# Designing a minibinder against a Cressdnaviricota capsid protein

The target was a capsid protein from Cressdnaviricota.

Target sequence: MPKKFRRGKTRVDKTQNKRLKTLENMVYKTMENKQINYKNVNLAISSSGVIDNQFLQVQVGPNDGAIQGDPARIGNSITLYRQQYRFNFVGLNPDDLTGDRWNQVRCIIAEPLDGNQALLLSDVLEYSSYFTNNNLVFTSPYTTKTATNRRYKIHMDKTFELNATARGATRVIKHDVRWKKGKVVEFDGPGSEQVPTNHNMSIMFISDSGAVQHPSCSYAVRSTYKDA

Starting minibinder sequence: HLSIDVEVDDPELGRRLQELAARFLQMMSDYEARGGRGPFTEEEQRIDNEAWNAIFDELDAALEDSDEEEVTLTKDYIQSPPHQ

Structure prediction before any mutation:
Amino acid sequence: MPKKFRRGKTRVDKTQNKRLKTLENMVYKTMENKQINYKNVNLAISSSGVIDNQFLQVQVGPNDGAIQGDPARIGNSITLYRQQYRFNFVGLNPDDLTGDRWNQVRCIIAEPLDGNQALLLSDVLEYSSYFTNNNLVFTSPYTTKTATNRRYKIHMDKTFELNATARGATRVIKHDVRWKKGKVVEFDGPGSEQVPTNHNMSIMFISDSGAVQHPSCSYAVRSTYKDA
Amino acid sequence: HLSIDVEVDDPELGRRLQELAARFLQMMSDYEARGGRGPFTEEEQRIDNEAWNAIFDELDAALEDSDEEEVTLTKDYIQSPPHQ
């Protein structure tokens, strides 16, 4: 006698994902033709911090069939309409008796509004360093000091804990930004210059882990644009 | 646990969008509380569809009324502690 086999709550998960996708589509009504896909896998997040500002690099090249399937830009600028960030943070293995039972992590997405230098964590946070017994970096307000002369916009700022679990702690964050008329991103001259001279976004990570093993993040960024 | 934030520069529109996000999350929580079951009757299905459509229609109207250049949607999946 055949019986129907059940598979947990897969149907509930699919329904919830459809509703979340509908919410995304209501927020983002325009799709653009070209997309850059960037990823980094198992990036270690130590108490020294780490910054990634290389995910909006667009090579000059032919209109089709860019290396790795990504398109290349035509000319010295692009119009950026959307960025989609997907983060998967993973804490320490609970069987690591020599490591921390949990770690604090702060992740910031920031945009420079003033020229071509990438932002440092010290450009954005009043207290930008971690020391033993000094964790002010995880609650630090943004700096208002004019001495840096840096103007910036914060797109995301999350502080959270990753604690030991039987399967390791995880935190998933999906962050999407849409620009209605688009943001013009410029590159220095013709040829092979692929680093933006403005709006070169940064992802900034820091934790309280000074040990041998660190919490990590695997992440992807998709940028949607047109040639300007 | 899922947190949803919809952000814009206009604080009044931002507050309105956050209220809609909270209603959205409540609808998801209600469906999960039913074990992903229902609506079972034609009338229950109609009511459910109208509730979802109301949220989406209000969201669309709020965004249509605005000249907001930048809109941000953040979904944050907060994991429960393992002592369950």

All structures and outcomes here were computed, and none was measured in an experiment.

## 1. S29D

Ser29, in the binder's first helix, had no steady contact with the target. S29D was predicted to destabilize the complex, and the starting sequence remained the working design. The variant could not be placed reliably on the target, a result the contacts did not explain.

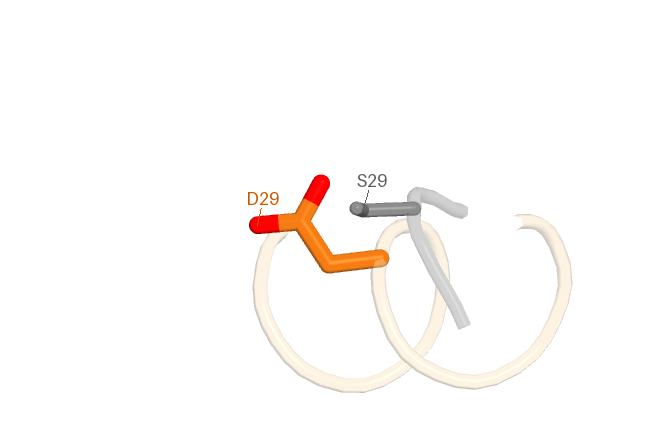
S29D in the variant laid onto the earlier pose, with the old side chain gray, the new one orange, and no target residue (blue in these close-ups) near enough to draw. Only one of the repeated predictions is pictured each time, with dashes for its possible hydrogen bonds; the text goes by what most predictions agree on, which may be fewer bonds.

## 2. S3H

Ser3, in the binder's first strand, also lacked a lasting contact. With S3H, the modelled complex was about as stable as before, and the swap was set aside. Histidine found no partner either, which probably explained the indifference.

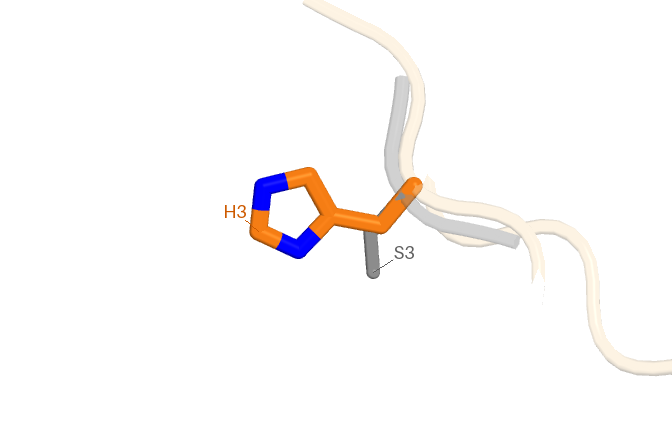
S3H, with no target residue close enough to draw.

## 3. L73I, D76T and Q79I

These swaps lay in the binder's second strand. Leu73 packed against the target's Leu23, Glu24 and Tyr28 and paired backbones with Asp176. Binder Asp76 rested on Ile173 and formed salt bridges with Lys158 and Arg171, while binder Gln79 hydrogen-bonded to Thr170.

Together the swaps produced looser predicted binding and were dropped. No dependable pose emerged. Losing polar side-chain contacts along the strand may have mattered, but no single swap could be blamed.

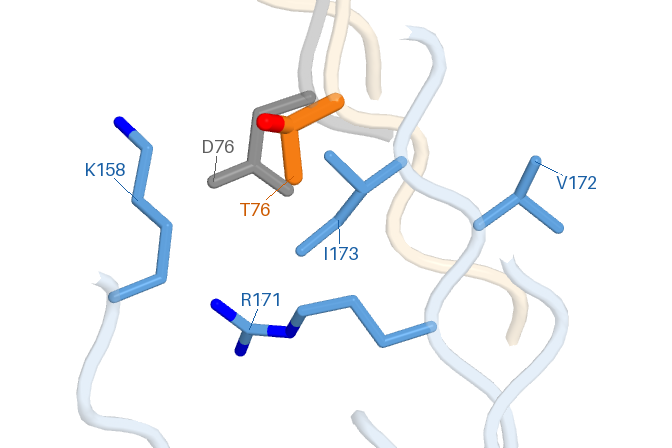
D76T beside target Lys158, Arg171, Val172 and Ile173.

## 4. L59E

Leu59, in the binder's third helix, packed against target Met26. Given L59E, the variant was expected to surpass the working design, and it took its place.

Glu59 formed a salt bridge with target Arg82, and the pose shifted. Binder Leu13 now met Val172, and binder Trp52 met Asn37 and Tyr38. Replacing a hydrophobic side chain with an acid plausibly favored this new seating on a basic surface, so the gain need not have come from the salt bridge itself.

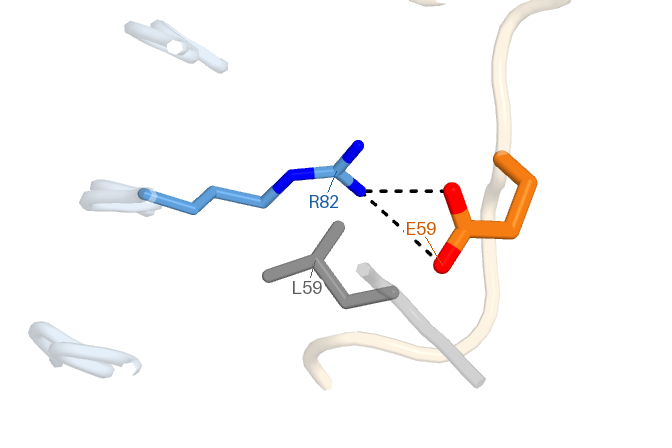
L59E near target Arg82, with the old binder laid onto the new pose.

## 5. P39L and N53W

Binder Pro39, in a loop, grazed target Ala66, and Asn53, in the second helix, hydrogen-bonded to target Arg222. Predicted affinity fell sharply, and the pair was discarded.

The variant had no trustworthy pose. Tryptophan may have crowded a polar site, or removing proline may have loosened the loop.

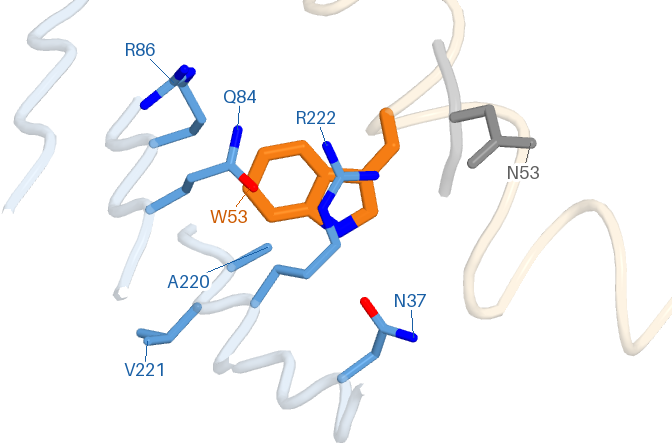
N53W among target Asn37, Gln84, Arg86, Ala220, Val221 and Arg222.

## 6. L73I

In the shifted pose, binder Leu73 held only its backbone hydrogen bond to target Asp176. L73I alone was beneficial for predicted binding and joined the working design.

Ile73 kept the same bond, so the contacts offered no explanation. Beta-branched residues favor strands, and isoleucine may have steadied the pairing. Its failure in variant 3 had come with other swaps and from a different pose.

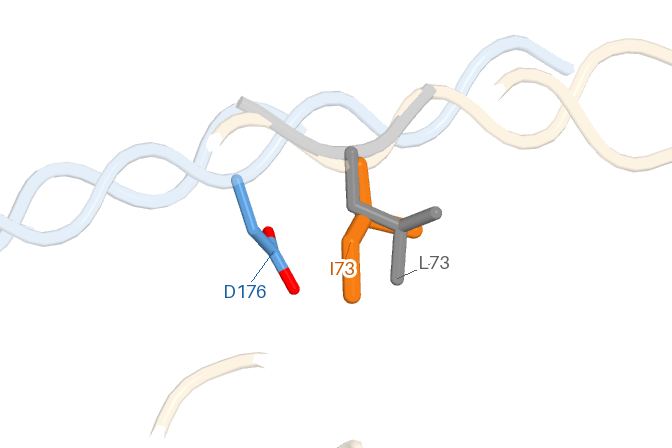
L73I beside target Asp176.

## 7. N53K, E58Y and D76E

Binder Asn53 hydrogen-bonded to target Arg222, Glu58 in the third helix formed a salt bridge with Lys174, and binder Asp76 engaged Lys158, Arg171 and Ile173. The swaps were predicted to destabilize the complex greatly and were not kept.

The binder's placement became uncertain. Adding a lysine near an arginine while removing an acid probably suited this basic surface poorly, although the effects were not separated.

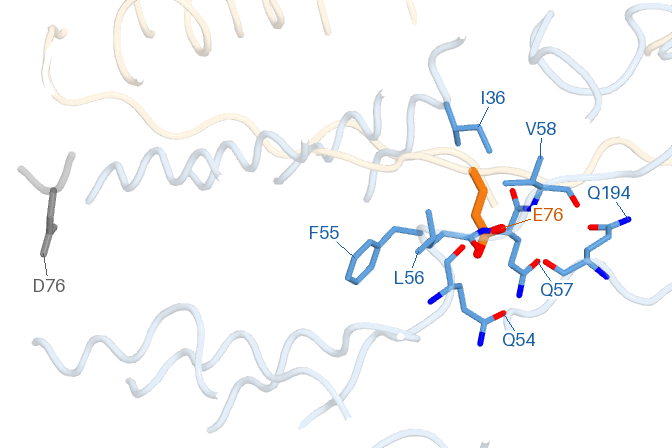
D76E in the variant laid onto the earlier pose, with target Ile36, Gln54 through Val58, and Gln194.

## 8. S66Q and E69I

Both positions lay in the loop before the binder's second strand. Ser66 made a backbone hydrogen bond with target Arg178, while Glu69 packed on Lys180 and Lys181 and hydrogen-bonded to the backbone from Lys180 to Gly182. With these swaps, the modelled complex was far less stable, and the working design stood.

No convincing pose remained. Isoleucine cannot hydrogen-bond through its side chain or complement lysine's charge, a possible cause, though S66Q may have contributed.

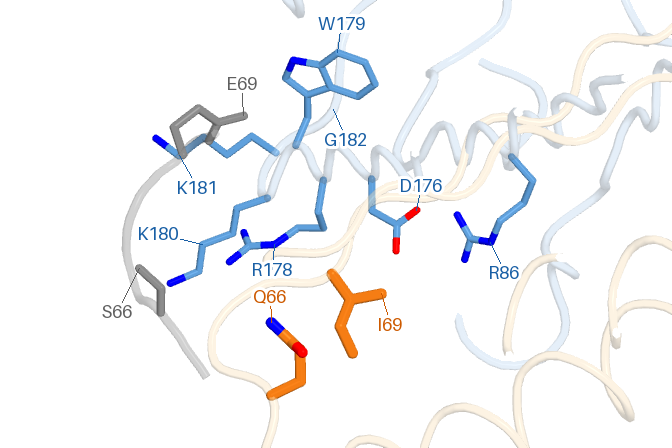
S66Q and E69I near target Arg86, Asp176 and Arg178 through Gly182.

## 9. M28L, I55G and D76T

Met28, in the binder's first helix, had no steady partner, and loop residue Ile55 packed on target Arg86. Binder Asp76 still engaged Lys158, Arg171 and Ile173. The swaps produced tighter predicted binding, and all were carried forward.

The pose moved again. Leu28 packed against target Asn37 and Lys39, Gly55 brushed Lys174, and Thr76 lay against Arg171 without the old salt bridges. In the first helix, binder Leu17, Phe24 and Leu25 gained contacts with Lys174, Ala220 and Lys39, respectively, while binder Asp10 lost a salt bridge and Leu13 its packing. Glycine may have made room for the helix to settle, but the credit belonged to the group.

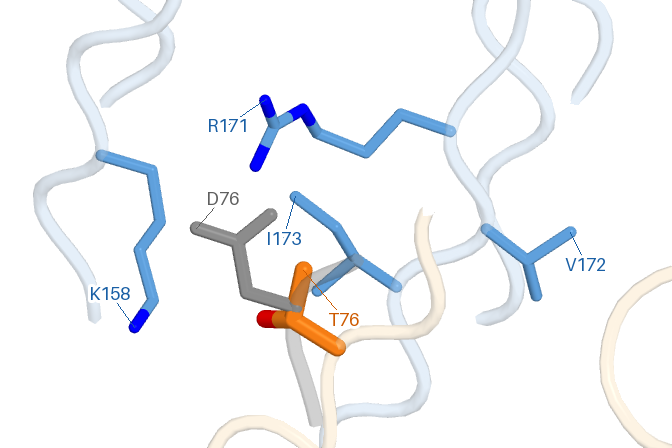
D76T with target Lys158, Arg171, Val172 and Ile173.

## 10. A21L and E70I

Ala21, in the binder's first helix, made no lasting contact. Glu70, in its second strand, formed a salt bridge with target Lys153, packed on Val177 and Trp179, and hydrogen-bonded to Trp179. This variant was expected to outperform the working design and replaced it.

Leu21 reached target Arg86, and Ile70 packed on Trp179. The binder's first strand also gained contacts with target Pro2, Lys3 and Lys4, while some contacts with Arg178 disappeared. Nonpolar packing on the arginine's stem and the tryptophan's ring may have outweighed the lost polar bonds, though neither swap was tried alone.

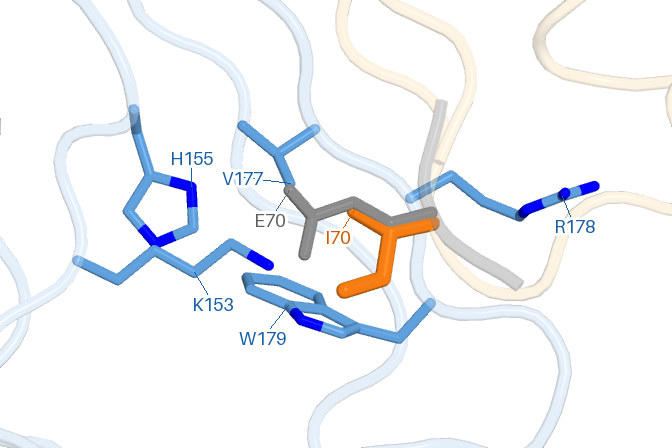
E70I near target Lys153, His155, Val177, Arg178 and Trp179.

## 11. I4V and E59D

Ile4, in the binder's first strand, skimmed target Lys3, and binder Glu59 by now formed a salt bridge with Arg7. Predicted affinity stayed about level, and neither swap was adopted.

Neither shorter side chain kept a steady contact. The first strand lost some grip as contacts returned around target Asp176 and Arg178, perhaps in compensation. The salt bridge at position 59 thus appeared dispensable.

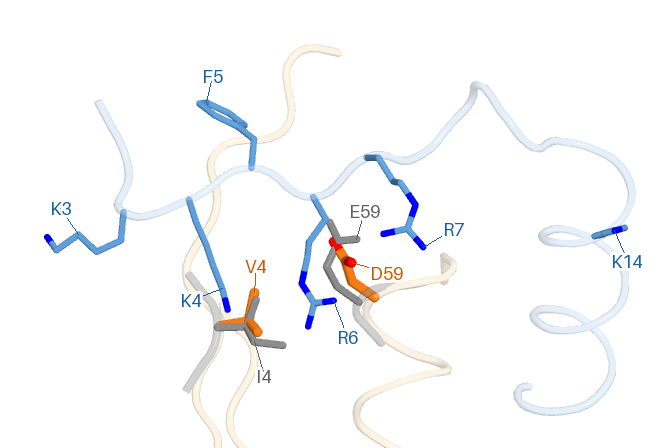
I4V and E59D with target Lys3 through Arg7, and Lys14.

## 12. S3H, D5E and D9Y

Binder Ser3 packed on target Pro2, and both it and Asp5 paired backbones with Lys3. Asp5 also touched Lys4 and formed a salt bridge with Lys158. Loop residue Asp9 of the binder had a salt bridge to Arg6 and a backbone bond to Arg7. The swaps were largely inconsequential for predicted binding and were left behind.

His3 grazed target Met1 and His155, Glu5 retained the Lys158 bridge, and Tyr9 packed on Phe5. Backbone pairing with the target's N-terminus diminished, suggesting that it contributed little or was offset by new contacts, including binder Gln18 against Thr170.

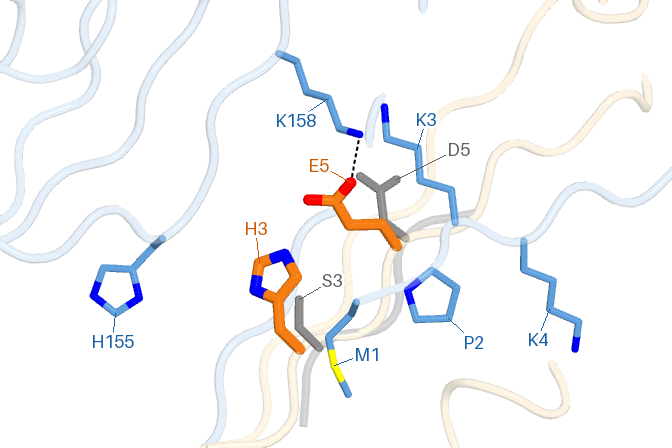
S3H and D5E near target Met1 through Lys4, His155 and Lys158.

## 13. S3I

Binder Ser3 still contacted target Pro2 and Lys3. S3I left the modelled complex essentially unchanged in stability, so serine stayed.

Ile3 had no steady partner, and pairing along the first strand loosened, while binder Phe56 and Ala61 picked up target Leu23 and Thr22. As with histidine, the result suggested that position 3 mattered little.

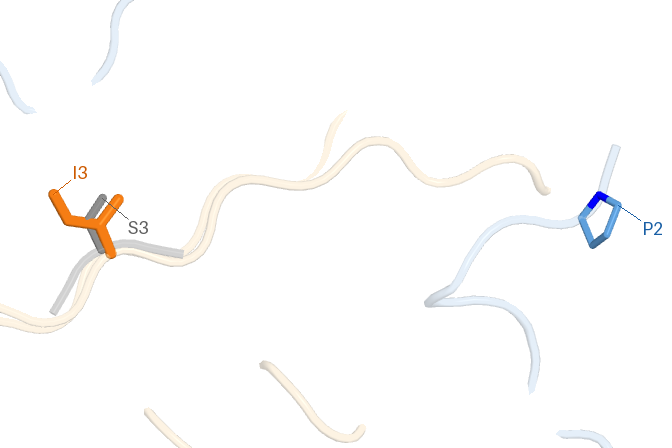
S3I beside target Pro2.

## 14. L63E

Leu63, in the binder's third helix, packed on target Arg82, Asp176 and Arg178, with a backbone hydrogen bond to Arg178. With L63E, the computed complex was about as stable as before, and leucine was retained.

Glu63 kept that bond and formed salt bridges with both arginines, but packed only on Arg178. Charge pairing apparently just replaced the lost packing.

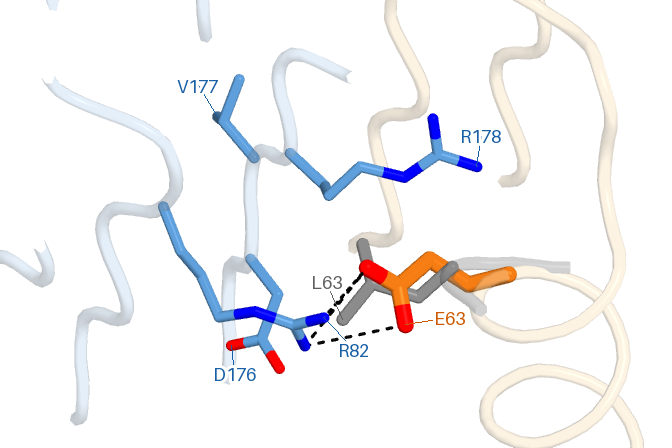
L63E among target Arg82, Asp176, Val177 and Arg178.

## 15. L28F

Binder Leu28 rested against target Asn37 and Lys39. L28F produced roughly equivalent predicted binding and was not carried forward.

Phe28 touched the same residues, while a few other contacts faded, including binder Phe24 against Asn37. The larger ring seemed to fit without adding useful packing.

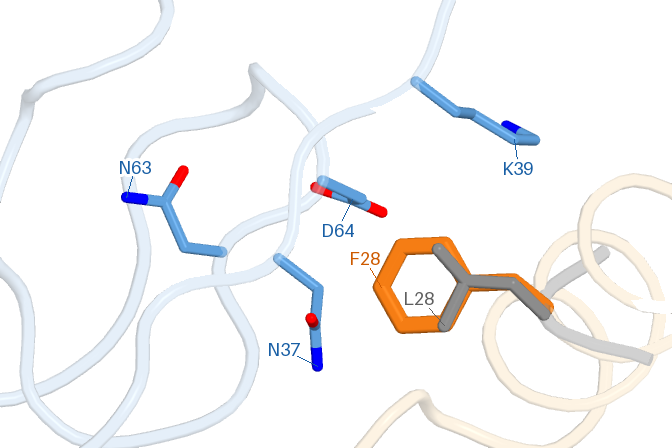
L28F with target Asn37, Lys39, Asn63 and Asp64.

## 16. G38K and E58D

Binder loop residue Gly38 lightly touched the target from Ile67 to Asp70, and binder Glu58 grazed Thr10. The variant was expected roughly to equal the working design, which was kept.

Lys38 found no stable partner, and Asp58 only skimmed target Thr15 and Arg19. Contacts grew at target Lys174 and Arg178 and faded at its N-terminus. Both positions were probably too peripheral in this pose to matter much.

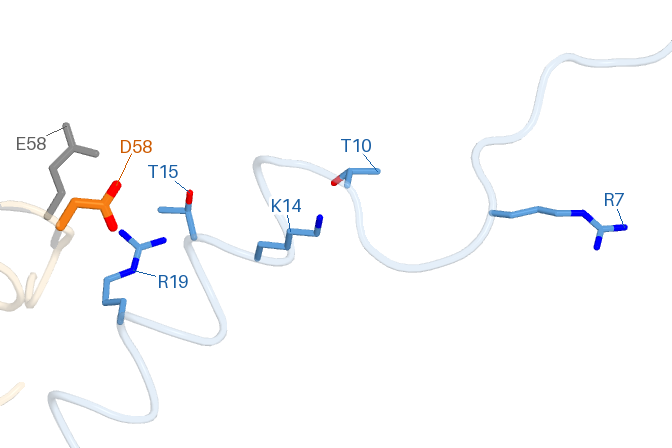
E58D near target Arg7, Thr10, Lys14, Thr15 and Arg19.

## What the target wants from a binder

The best design was variant 10, carrying A21L, M28L, I55G, L59E, E70I, L73I and D76T. It had a confidently modelled interface and was predicted to bind far better than the start.

Final sequence: HLSIDVEVDDPELGRRLQELLARFLQMLSDYEARGGRGPFTEEEQRIDNEAWNAGFDEEDAALEDSDEEIVTITKTYIQSPPHQ

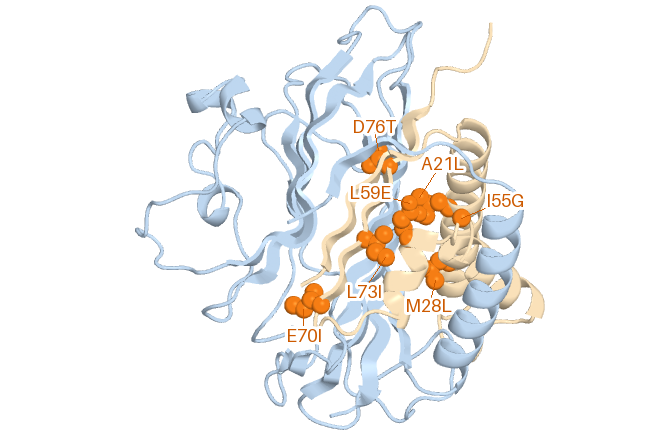
The whole final complex, with the target pale blue, the binder pale orange, and side chains that differ from the start as orange spheres.

The predictions favored a binder whose residues 69 to 79 paired backbones with the target from Lys180 back to Gly168. Beta-branched side chains suited this strand: Ile70 on target Trp179, Ile73 opposite Asp176, and Thr76 on Arg171. Polar Glu69 and Gln79 secured its ends.

They also favored a hydrophobic helical face, with binder Leu17, Leu21, Phe24, Leu25 and Leu28 covering the target around Asn37, Lys39, Arg86, Val172 and Ala220. Binder Trp52 packed between Arg86 and Arg222, with a small glycine nearby at 55. An acid suited position 59, position 63 accepted leucine or glutamate, and the first strand tolerated varied side chains.

The predictions argued against aspartate at binder position 29. They also disfavored combinations that put tryptophan or lysine at 53, or isoleucine at 69 or 79, although those swaps were never tried alone.